Tuning an antibody against a bacterial PH domain protein

The target is a PH domain-containing protein from Brevundimonas naejangsanensis, possibly just one domain of it. The site is a loop carrying a tryptophan, an isoleucine and a glutamine, together with nearby strands and the start of a helix. The binder is an antibody Fv, numbered sequentially along each chain. Every structure and outcome here is a computer prediction, not a lab measurement.

Target sequence: MPTVDEISSQLRQLGGYEKWLGKREIQALTTILWEAEQVTGGVQGLYGSRMGLLVATDRRLIFLDKSMTGRLRVEDFPYDKITSIQYETGWIQGKICIYASGNRADITAITKAQVQPFAETIRARISGGSAPTTTTASAPEDLATKIDRLANLHRTGALSDEEFAAAKAKVLAE

Starting antibody: VH: EVQLEESGGGLVTPGGSLRLSCAASGYTFSDYGMSWVRQTPEKRLEWVAFISPDSSDISYPDTVKGRFTISRDDAKNTLYLQMSSLQSEDTAMYYCTRIKEFSLDYWGRGTTLTVSS VL: QAVVTQESALTTSPGETVTLTCRSSTGAVTTDNLVNWVQEKPDHLFTGLIGALNTRLAGVPVRFSGSLIGGKAALTITGAQTEDEAIYFCALDQGEHLVFGGGTKLTVL

Backbone model:
Amino acid sequence: MPTVDEISSQLRQLGGYEKWLGKREIQALTTILWEAEQVTGGVQGLYGSRMGLLVATDRRLIFLDKSMTGRLRVEDFPYDKITSIQYETGWIQGKICIYASGNRADITAITKAQVQPFAETIRARISGGSAPTTTTASAPEDLATKIDRLANLHRTGALSDEEFAAAKAKVLAE
Amino acid sequence: EVQLEESGGGLVTPGGSLRLSCAASGYTFSDYGMSWVRQTPEKRLEWVAFISPDSSDISYPDTVKGRFTISRDDAKNTLYLQMSSLQSEDTAMYYCTRIKEFSLDYWGRGTTLTVSS
Amino acid sequence: QAVVTQESALTTSPGETVTLTCRSSTGAVTTDNLVNWVQEKPDHLFTGLIGALNTRLAGVPVRFSGSLIGGKAALTITGAQTEDEAIYFCALDQGEHLVFGGGTKLTVL
Repeated sequence: MPTVDEISSQLRQLGGYEKWLGKREIQALTTILWEAEQVTGGVQGLYGSRMGLLVATDRRLIFLDKSMTGRLRVEDFPYDKITSIQYETGWIQGKICIYASGNRADITAITKAQVQPFAETIRARISGGSAPTTTTASAPEDLATKIDRLANLHRTGALSDEEFAAAKAKVLAE
Repeated sequence: EVQLEESGGGLVTPGGSLRLSCAASGYTFSDYGMSWVRQTPEKRLEWVAFISPDSSDISYPDTVKGRFTISRDDAKNTLYLQMSSLQSEDTAMYYCTRIKEFSLDYWGRGTTLTVSS
Repeated sequence: QAVVTQESALTTSPGETVTLTCRSSTGAVTTDNLVNWVQEKPDHLFTGLIGALNTRLAGVPVRFSGSLIGGKAALTITGAQTEDEAIYFCALDQGEHLVFGGGTKLTVL
């Protein structure tokens, strides 16, 4: 079972999310996490009108909130049950959409800047990626380089016609 | 106590330029997003600009995009709105507002811009 | 562009409960709209009342509460006071834009 100190250390490495969880939530994670399970990220957000914390581990996503009676409520999304994860950003907020086993879970009211890095980390885990990406920035590519990369992926069969058209439209809308 | 004080309003002819300032005090300015909102003579409120705490996210409605530029100087605790190509429709009282957890919690007293020939 | 609609005017009396509503032309108002309620008092004094997720902002009296009812945002004043006479605006996050309603003039007689 992970200890309070182990979980707090993992959250501290990710930008100090131990402050958001508080002592009681961290203690609850020691009983919810599986043996050797590690916390790799977290964002605060709204799920079904409940404000809580969406925690990423090496094995699953976990949404934590307190019920009206003060009891901790937990819903998990094992990565092998997630078919896709998408995100949207708007005026000042972001949204993560989790598609799992024919269901959709929407986590909204996420700080806009946190949404893309968190979603990319999770997408990497769903597609068999290893560690979360702690460095999100590379030098911005120019438009022509981005289009050429997409065209090569399409030519080799890595992207379908629909996928290529959607990606190209997104790049051109920049 | 949080305080926001706008300045720099005045009378400008169409096509002119003007810069508004908003002096912030009573809080850690760099921790919060800021916005400009205007009230037209018809008493309608319109959002005109947003800037995130680290200035990495800046946005405008289409009505002012390309003509208005929001910026901030965290060392001076000051928010700016640079306006150019001003039109009569830009006549309004301009307010700076603080954004805390998706909420416009504090507003200044406003500064008046009049665009008239 | 979405239209956000509020009652133009409402009249109440001290001690009464009054509810102001805010609706969107694009559909039901949900938590995704990050509803804000703002009060304007004479001489252009604007104050945030209810923030996103129906949160009462700092210094706001407990008689003010926000909710989502019947696909609309609602501001309820429980036990209205004479100093609550003001114009009340709602603001909705409509994707890439923040859109204000036209405002409700509340009269307390």

At the outset, heavy-chain Trp47 and light-chain Asp93 and Leu98 gather around the target's Trp91, while heavy-chain Phe50 and Phe102 lie against its Ile92. Each candidate is made from the best design so far, called the parent, and compared with it.

True or false: histidine in place of heavy-chain Ser35, with isoleucine in place of heavy-chain Phe102, weakens predicted binding. True, and the parent stays. Ser35 only grazes the target's Trp91, whereas Phe102, in CDR-H3, rests against Ile92, Gln93, Ala109 and Thr111. The candidate has no reliable pose, so either mutation could be responsible.

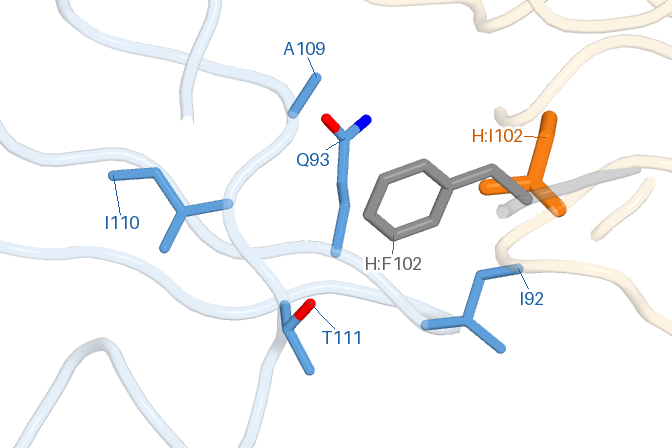
Isoleucine (new, orange) in place of heavy-chain Phe102 (old, gray), laid onto the parent's pose near target Ile92, Gln93 and Ala109 (blue). In every panel, a dashed line is a polar contact in that particular model; the text counts only contacts that most of the models share.

Is a candidate with tyrosine in place of heavy-chain Phe50 and serine in place of heavy-chain Phe102 a stronger binder? No, it is predicted to be weaker. Both parent rings touch the target's Ile92, and these mutations make their positions more polar. That may suit a greasy side chain poorly, though no dependable pose emerges to show it.

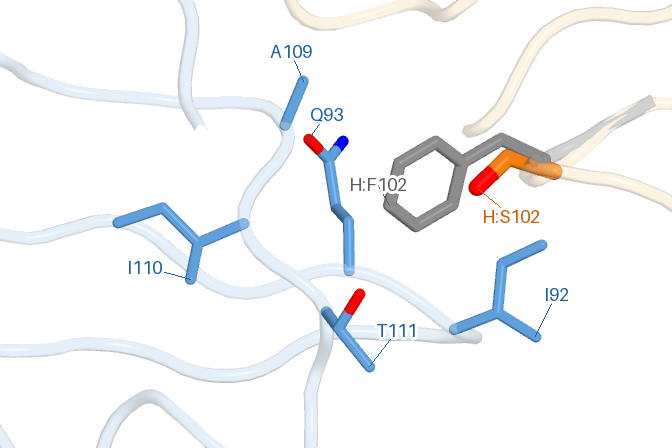
Serine in place of heavy-chain Phe102, laid onto the parent's pose beside target Ile92, Gln93 and Ala109.

Would isoleucine in place of heavy-chain Phe102, plus valine in place of light-chain Leu98, improve our hit? No, it is a predicted setback. Leu98, in CDR-L3, leans on the target's Trp91. Both replacements are hydrophobic but smaller, so they may leave gaps, although the pose is too uncertain to tell.

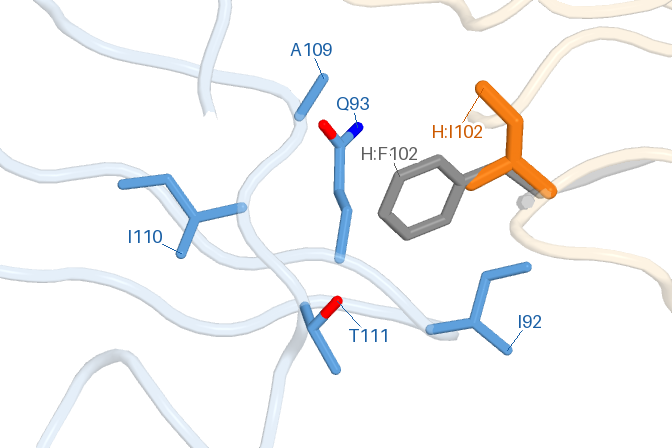
Isoleucine in place of heavy-chain Phe102, overlaid on the parent's pose with target Ile92, Gln93 and Ala109.

Should isoleucine in place of heavy-chain Leu104 be avoided? No, it boosts predicted binding, and this candidate becomes the parent. The leucine just brushes the target's Trp91, and the isoleucine makes no lasting target contact. Elsewhere, heavy-chain Phe50 and Ser59 now press against Trp91, with Ser59 hydrogen bonding to its backbone, while light-chain Asp93 stops packing against it. The benefit seems indirect, perhaps a resettling of the pocket.

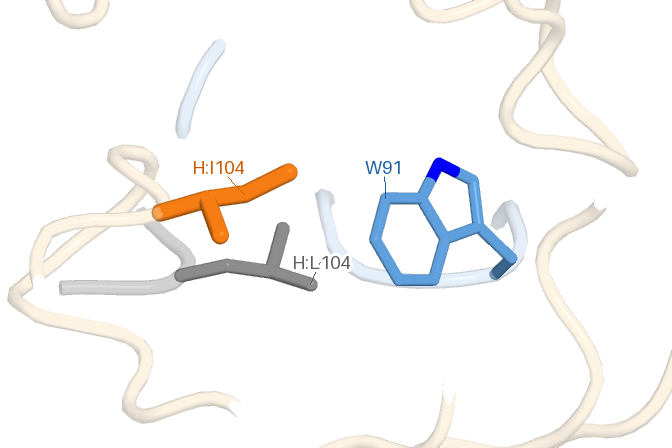
Isoleucine in place of heavy-chain Leu104, shown with target Trp91.

Suppose we put serine in place of light-chain Glu96. Would that be an upgrade? No, the prediction is more of a wash, and the parent stays. The glutamate skims the target's Thr89 and Trp91, and the serine skims only Trp91. The acid apparently contributes little here.

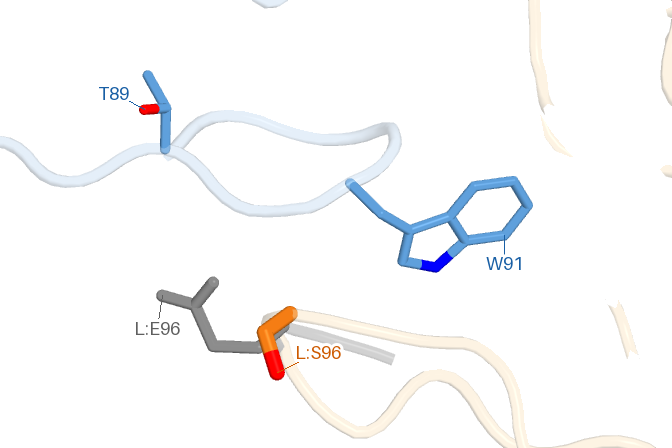
Serine in place of light-chain Glu96, near target Thr89 and Trp91.

If phenylalanine in place of heavy-chain Ile99 and methionine in place of light-chain Gly95 were adopted, would they be worth keeping? Yes, predicted binding improves, and both carry forward. Ile99 hardly reaches the target's Ile92, but the phenylalanine sits against both Trp91 and Ile92. Met95 keeps the glycine's backbone hydrogen bond to Trp91 and adds a side chain lying across Glu88, Thr89 and Gln93. Light-chain Leu53 also reaches the target's Met51, and light-chain Asp93 packs against Trp91 again. Both mutations plausibly fill empty space, but their shares cannot be separated.

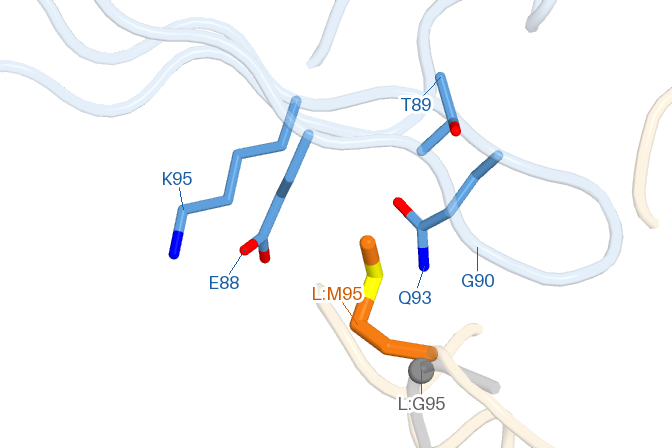
Methionine in place of light-chain Gly95, among target Glu88, Thr89, Gly90 and Gln93.

True or false: glutamate in place of heavy-chain Asp57, with methionine in place of heavy-chain Phe102, makes a weaker binder. True, by prediction, so neither is kept. The longer acid still touches the target's Lys112 and also reaches Ala113. The methionine meets Ile92, Gln93 and Ala109, just as the phenylalanine does. The contacts alone do not explain the decline.

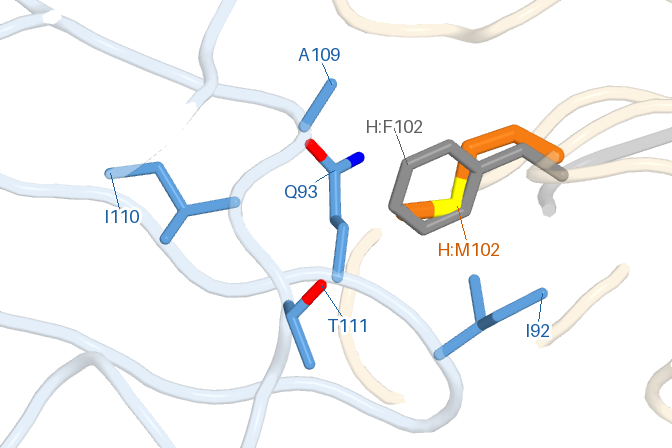
Methionine in place of heavy-chain Phe102, beside target Ile92, Gln93 and Ala109.

Is the candidate with tyrosine in place of heavy-chain Phe102 a stronger binder? No, it is expected to bind more weakly. The ring keeps its neighbors and gains a hydrogen bond to the backbone of the target's Ala109. However, heavy-chain Ser59 loses a hydrogen bond to Lys112, light-chain Leu53 leaves Leu46 and Met51, and light-chain Asp32 ends up near the target's like-charged Asp106. Accommodating the hydroxyl may shift the whole antibody, costing more than the new bond earns.

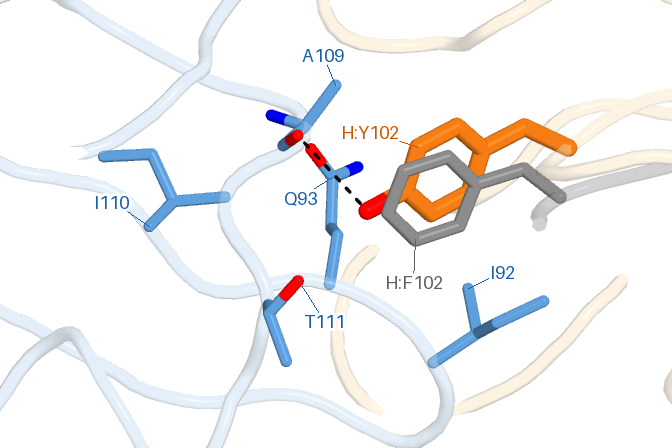
Tyrosine in place of heavy-chain Phe102, with target Ile92, Gln93 and Ala109.

Would swapping the parent for a candidate with leucine in place of heavy-chain Phe99 and tyrosine in place of light-chain Leu34 improve our hit? No, it is a large predicted setback, with no trustworthy pose. The first mutation removes a ring from the target's Trp91 and Ile92, and the second adds bulk where CDR-L1 already meets Gln93. Lost packing, crowding or both could be at work.

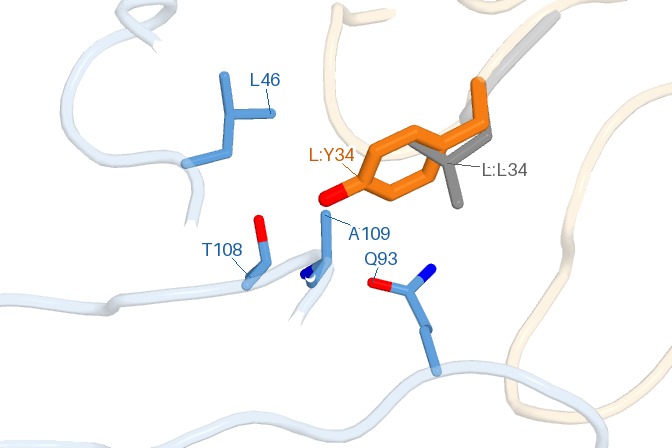
Tyrosine in place of light-chain Leu34, laid onto the parent's pose near target Leu46, Gln93, Thr108 and Ala109.

Should glutamine in place of heavy-chain Phe102 be avoided? Yes, predicted binding drops sharply, and no convincing pose remains. This mutation comes alone, so the loss belongs to this position. A flexible, polar amide is probably a poor substitute for a flat, nonpolar ring against the target's Ile92 and Ala109.

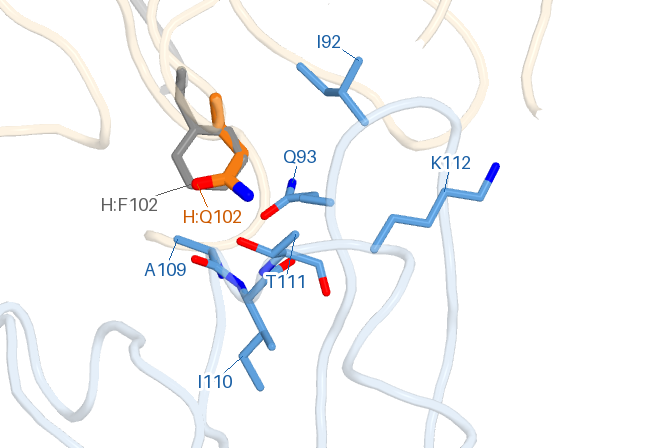
Glutamine in place of heavy-chain Phe102, shown with target Ile92, Gln93, Ala109 and Lys112.

Suppose we put tyrosine in place of heavy-chain Asp57 and leucine in place of light-chain Glu96. Would that be an upgrade? No, it is a steep predicted downgrade. Asp57, in CDR-H2, lies against the target's Lys112, while Glu96 is at the fringe of Trp91. Trading the acid beside a lysine for a bulky ring could hurt, but with paired mutations and an unresolved pose, that is a guess.

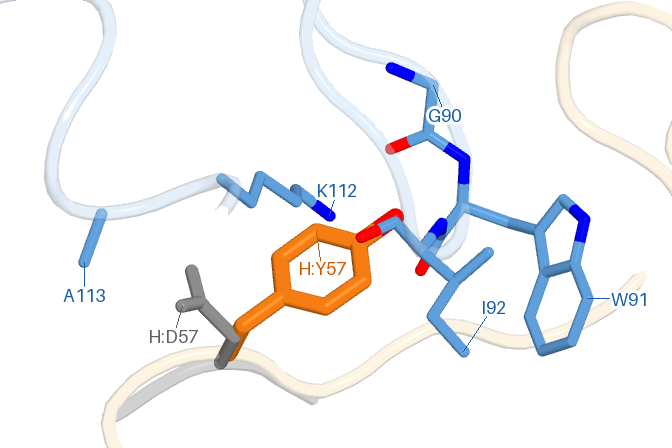
Tyrosine in place of heavy-chain Asp57, laid onto the parent's pose near target Trp91, Ile92, Lys112 and Ala113.

If glutamate in place of heavy-chain Asp57 were adopted alone, would it be worth keeping? Not especially, since predicted binding barely changes, and the parent stays. It preserves the negative charge beside the target's Lys112, and reaching Ala113 brings no clear benefit. This suggests that the methionine at heavy-chain position 102 accounts for the decline in their earlier pairing.

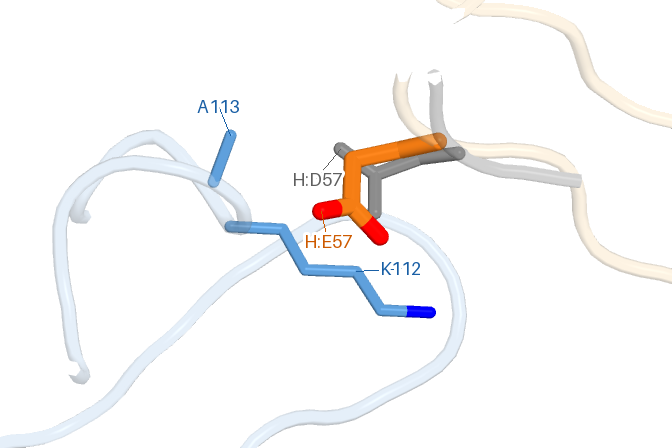
Glutamate in place of heavy-chain Asp57, next to target Lys112 and Ala113.

True or false: alanine in place of heavy-chain Ser52, with tyrosine in place of light-chain Glu96, makes a weaker binder. False, it is predicted to be stronger and becomes the parent. Neither serine nor alanine at position 52 holds a target contact. The tyrosine, unlike the glutamate, hydrogen bonds to the target's Glu88 and rests on Gly90, where the lack of a side chain leaves room for a ring. Those contacts offer a likely explanation, though the alanine may help indirectly.

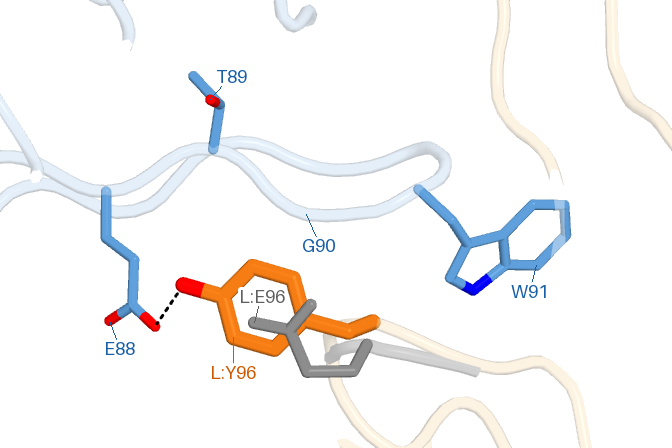
Tyrosine in place of light-chain Glu96, with the old binder laid onto the new pose beside target Glu88, Thr89, Gly90 and Trp91.

Is a candidate with histidine in place of light-chain Gln94 and asparagine in place of light-chain Leu98 a stronger binder? No, it is predicted to bind about as well, and neither mutation is kept. Position 94 has no steady hold on the target either way. The asparagine still lies against the target's Trp91, so this edge of the pocket seems to tolerate a polar residue of similar size.

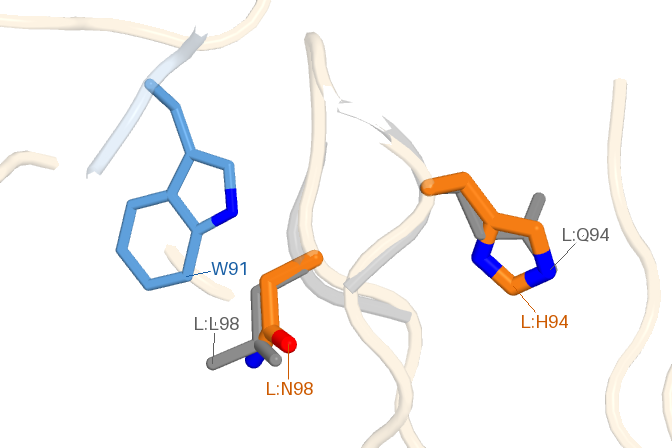
Asparagine in place of light-chain Leu98 and histidine in place of light-chain Gln94, shown with target Trp91.

Would arginine in place of heavy-chain Ser56, plus glutamine in place of light-chain Asp93, improve our hit? No, it is a major predicted setback, leaving no credible pose. Ser56 makes no regular target contact, but Asp93 hydrogen bonds to the target's Trp91 and Gln93. A longer, neutral side chain may break that arrangement, although the large, positive arginine could also be at fault.

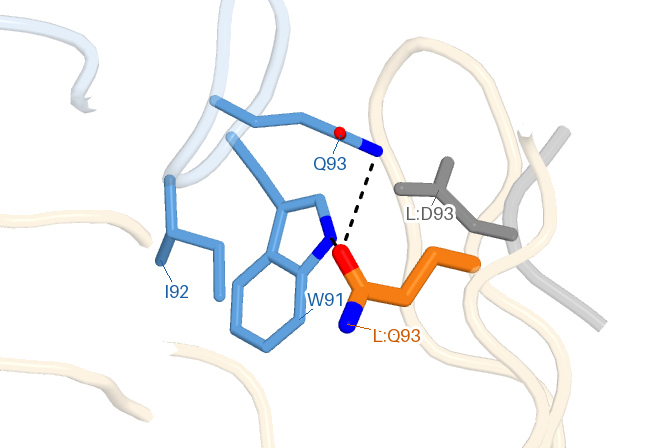
Glutamine in place of light-chain Asp93, shown with target Trp91, Ile92 and Gln93.

The best design overall carries heavy-chain Ala52, Phe99 and Ile104 with light-chain Met95 and Tyr96. It is predicted to bind far better than the starting antibody, with moderate confidence in the modelled interface.

Final antibody: VH: EVQLEESGGGLVTPGGSLRLSCAASGYTFSDYGMSWVRQTPEKRLEWVAFIAPDSSDISYPDTVKGRFTISRDDAKNTLYLQMSSLQSEDTAMYYCTRFKEFSIDYWGRGTTLTVSS VL: QAVVTQESALTTSPGETVTLTCRSSTGAVTTDNLVNWVQEKPDHLFTGLIGALNTRLAGVPVRFSGSLIGGKAALTITGAQTEDEAIYFCALDQMYHLVFGGGTKLTVL

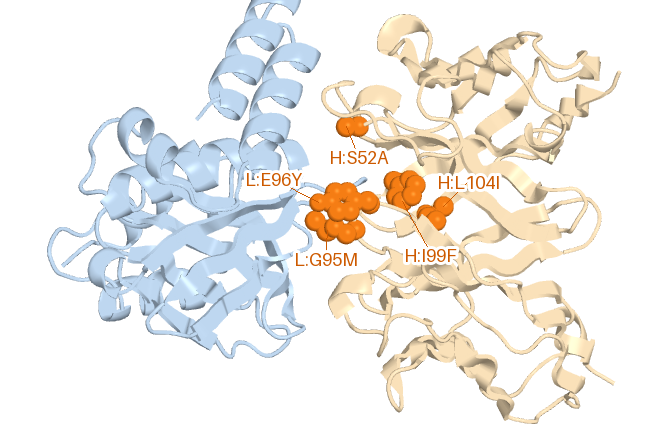
The whole final complex, with the target pale blue, the binder pale orange and the side chains that differ from the start as orange spheres.

So what does this target want? The predictions favor enclosing its Trp91 and Ile92 with aromatic rings, here heavy-chain Trp47, Phe50, Phe99 and Phe102, with isoleucine at heavy-chain position 104 helping indirectly. They favor keeping the hydrogen bonds from heavy-chain Ser59 and light-chain Asp32 and Asp93, and either acid at heavy-chain position 57 beside the target's Lys112. Along the target's Glu88 to Gly90, they favor a long nonpolar side chain at light-chain position 95 and a hydrogen-bonding ring at 96, though each arrives with a partner mutation.

Above all, the predictions argue against replacing heavy-chain Phe102, since every candidate that does so fares worse, even with tyrosine. On the less certain evidence of paired mutations, they also discourage shrinking heavy-chain Phe99, putting a bulky ring at heavy-chain position 57 or light-chain position 34, and giving up light-chain Asp93.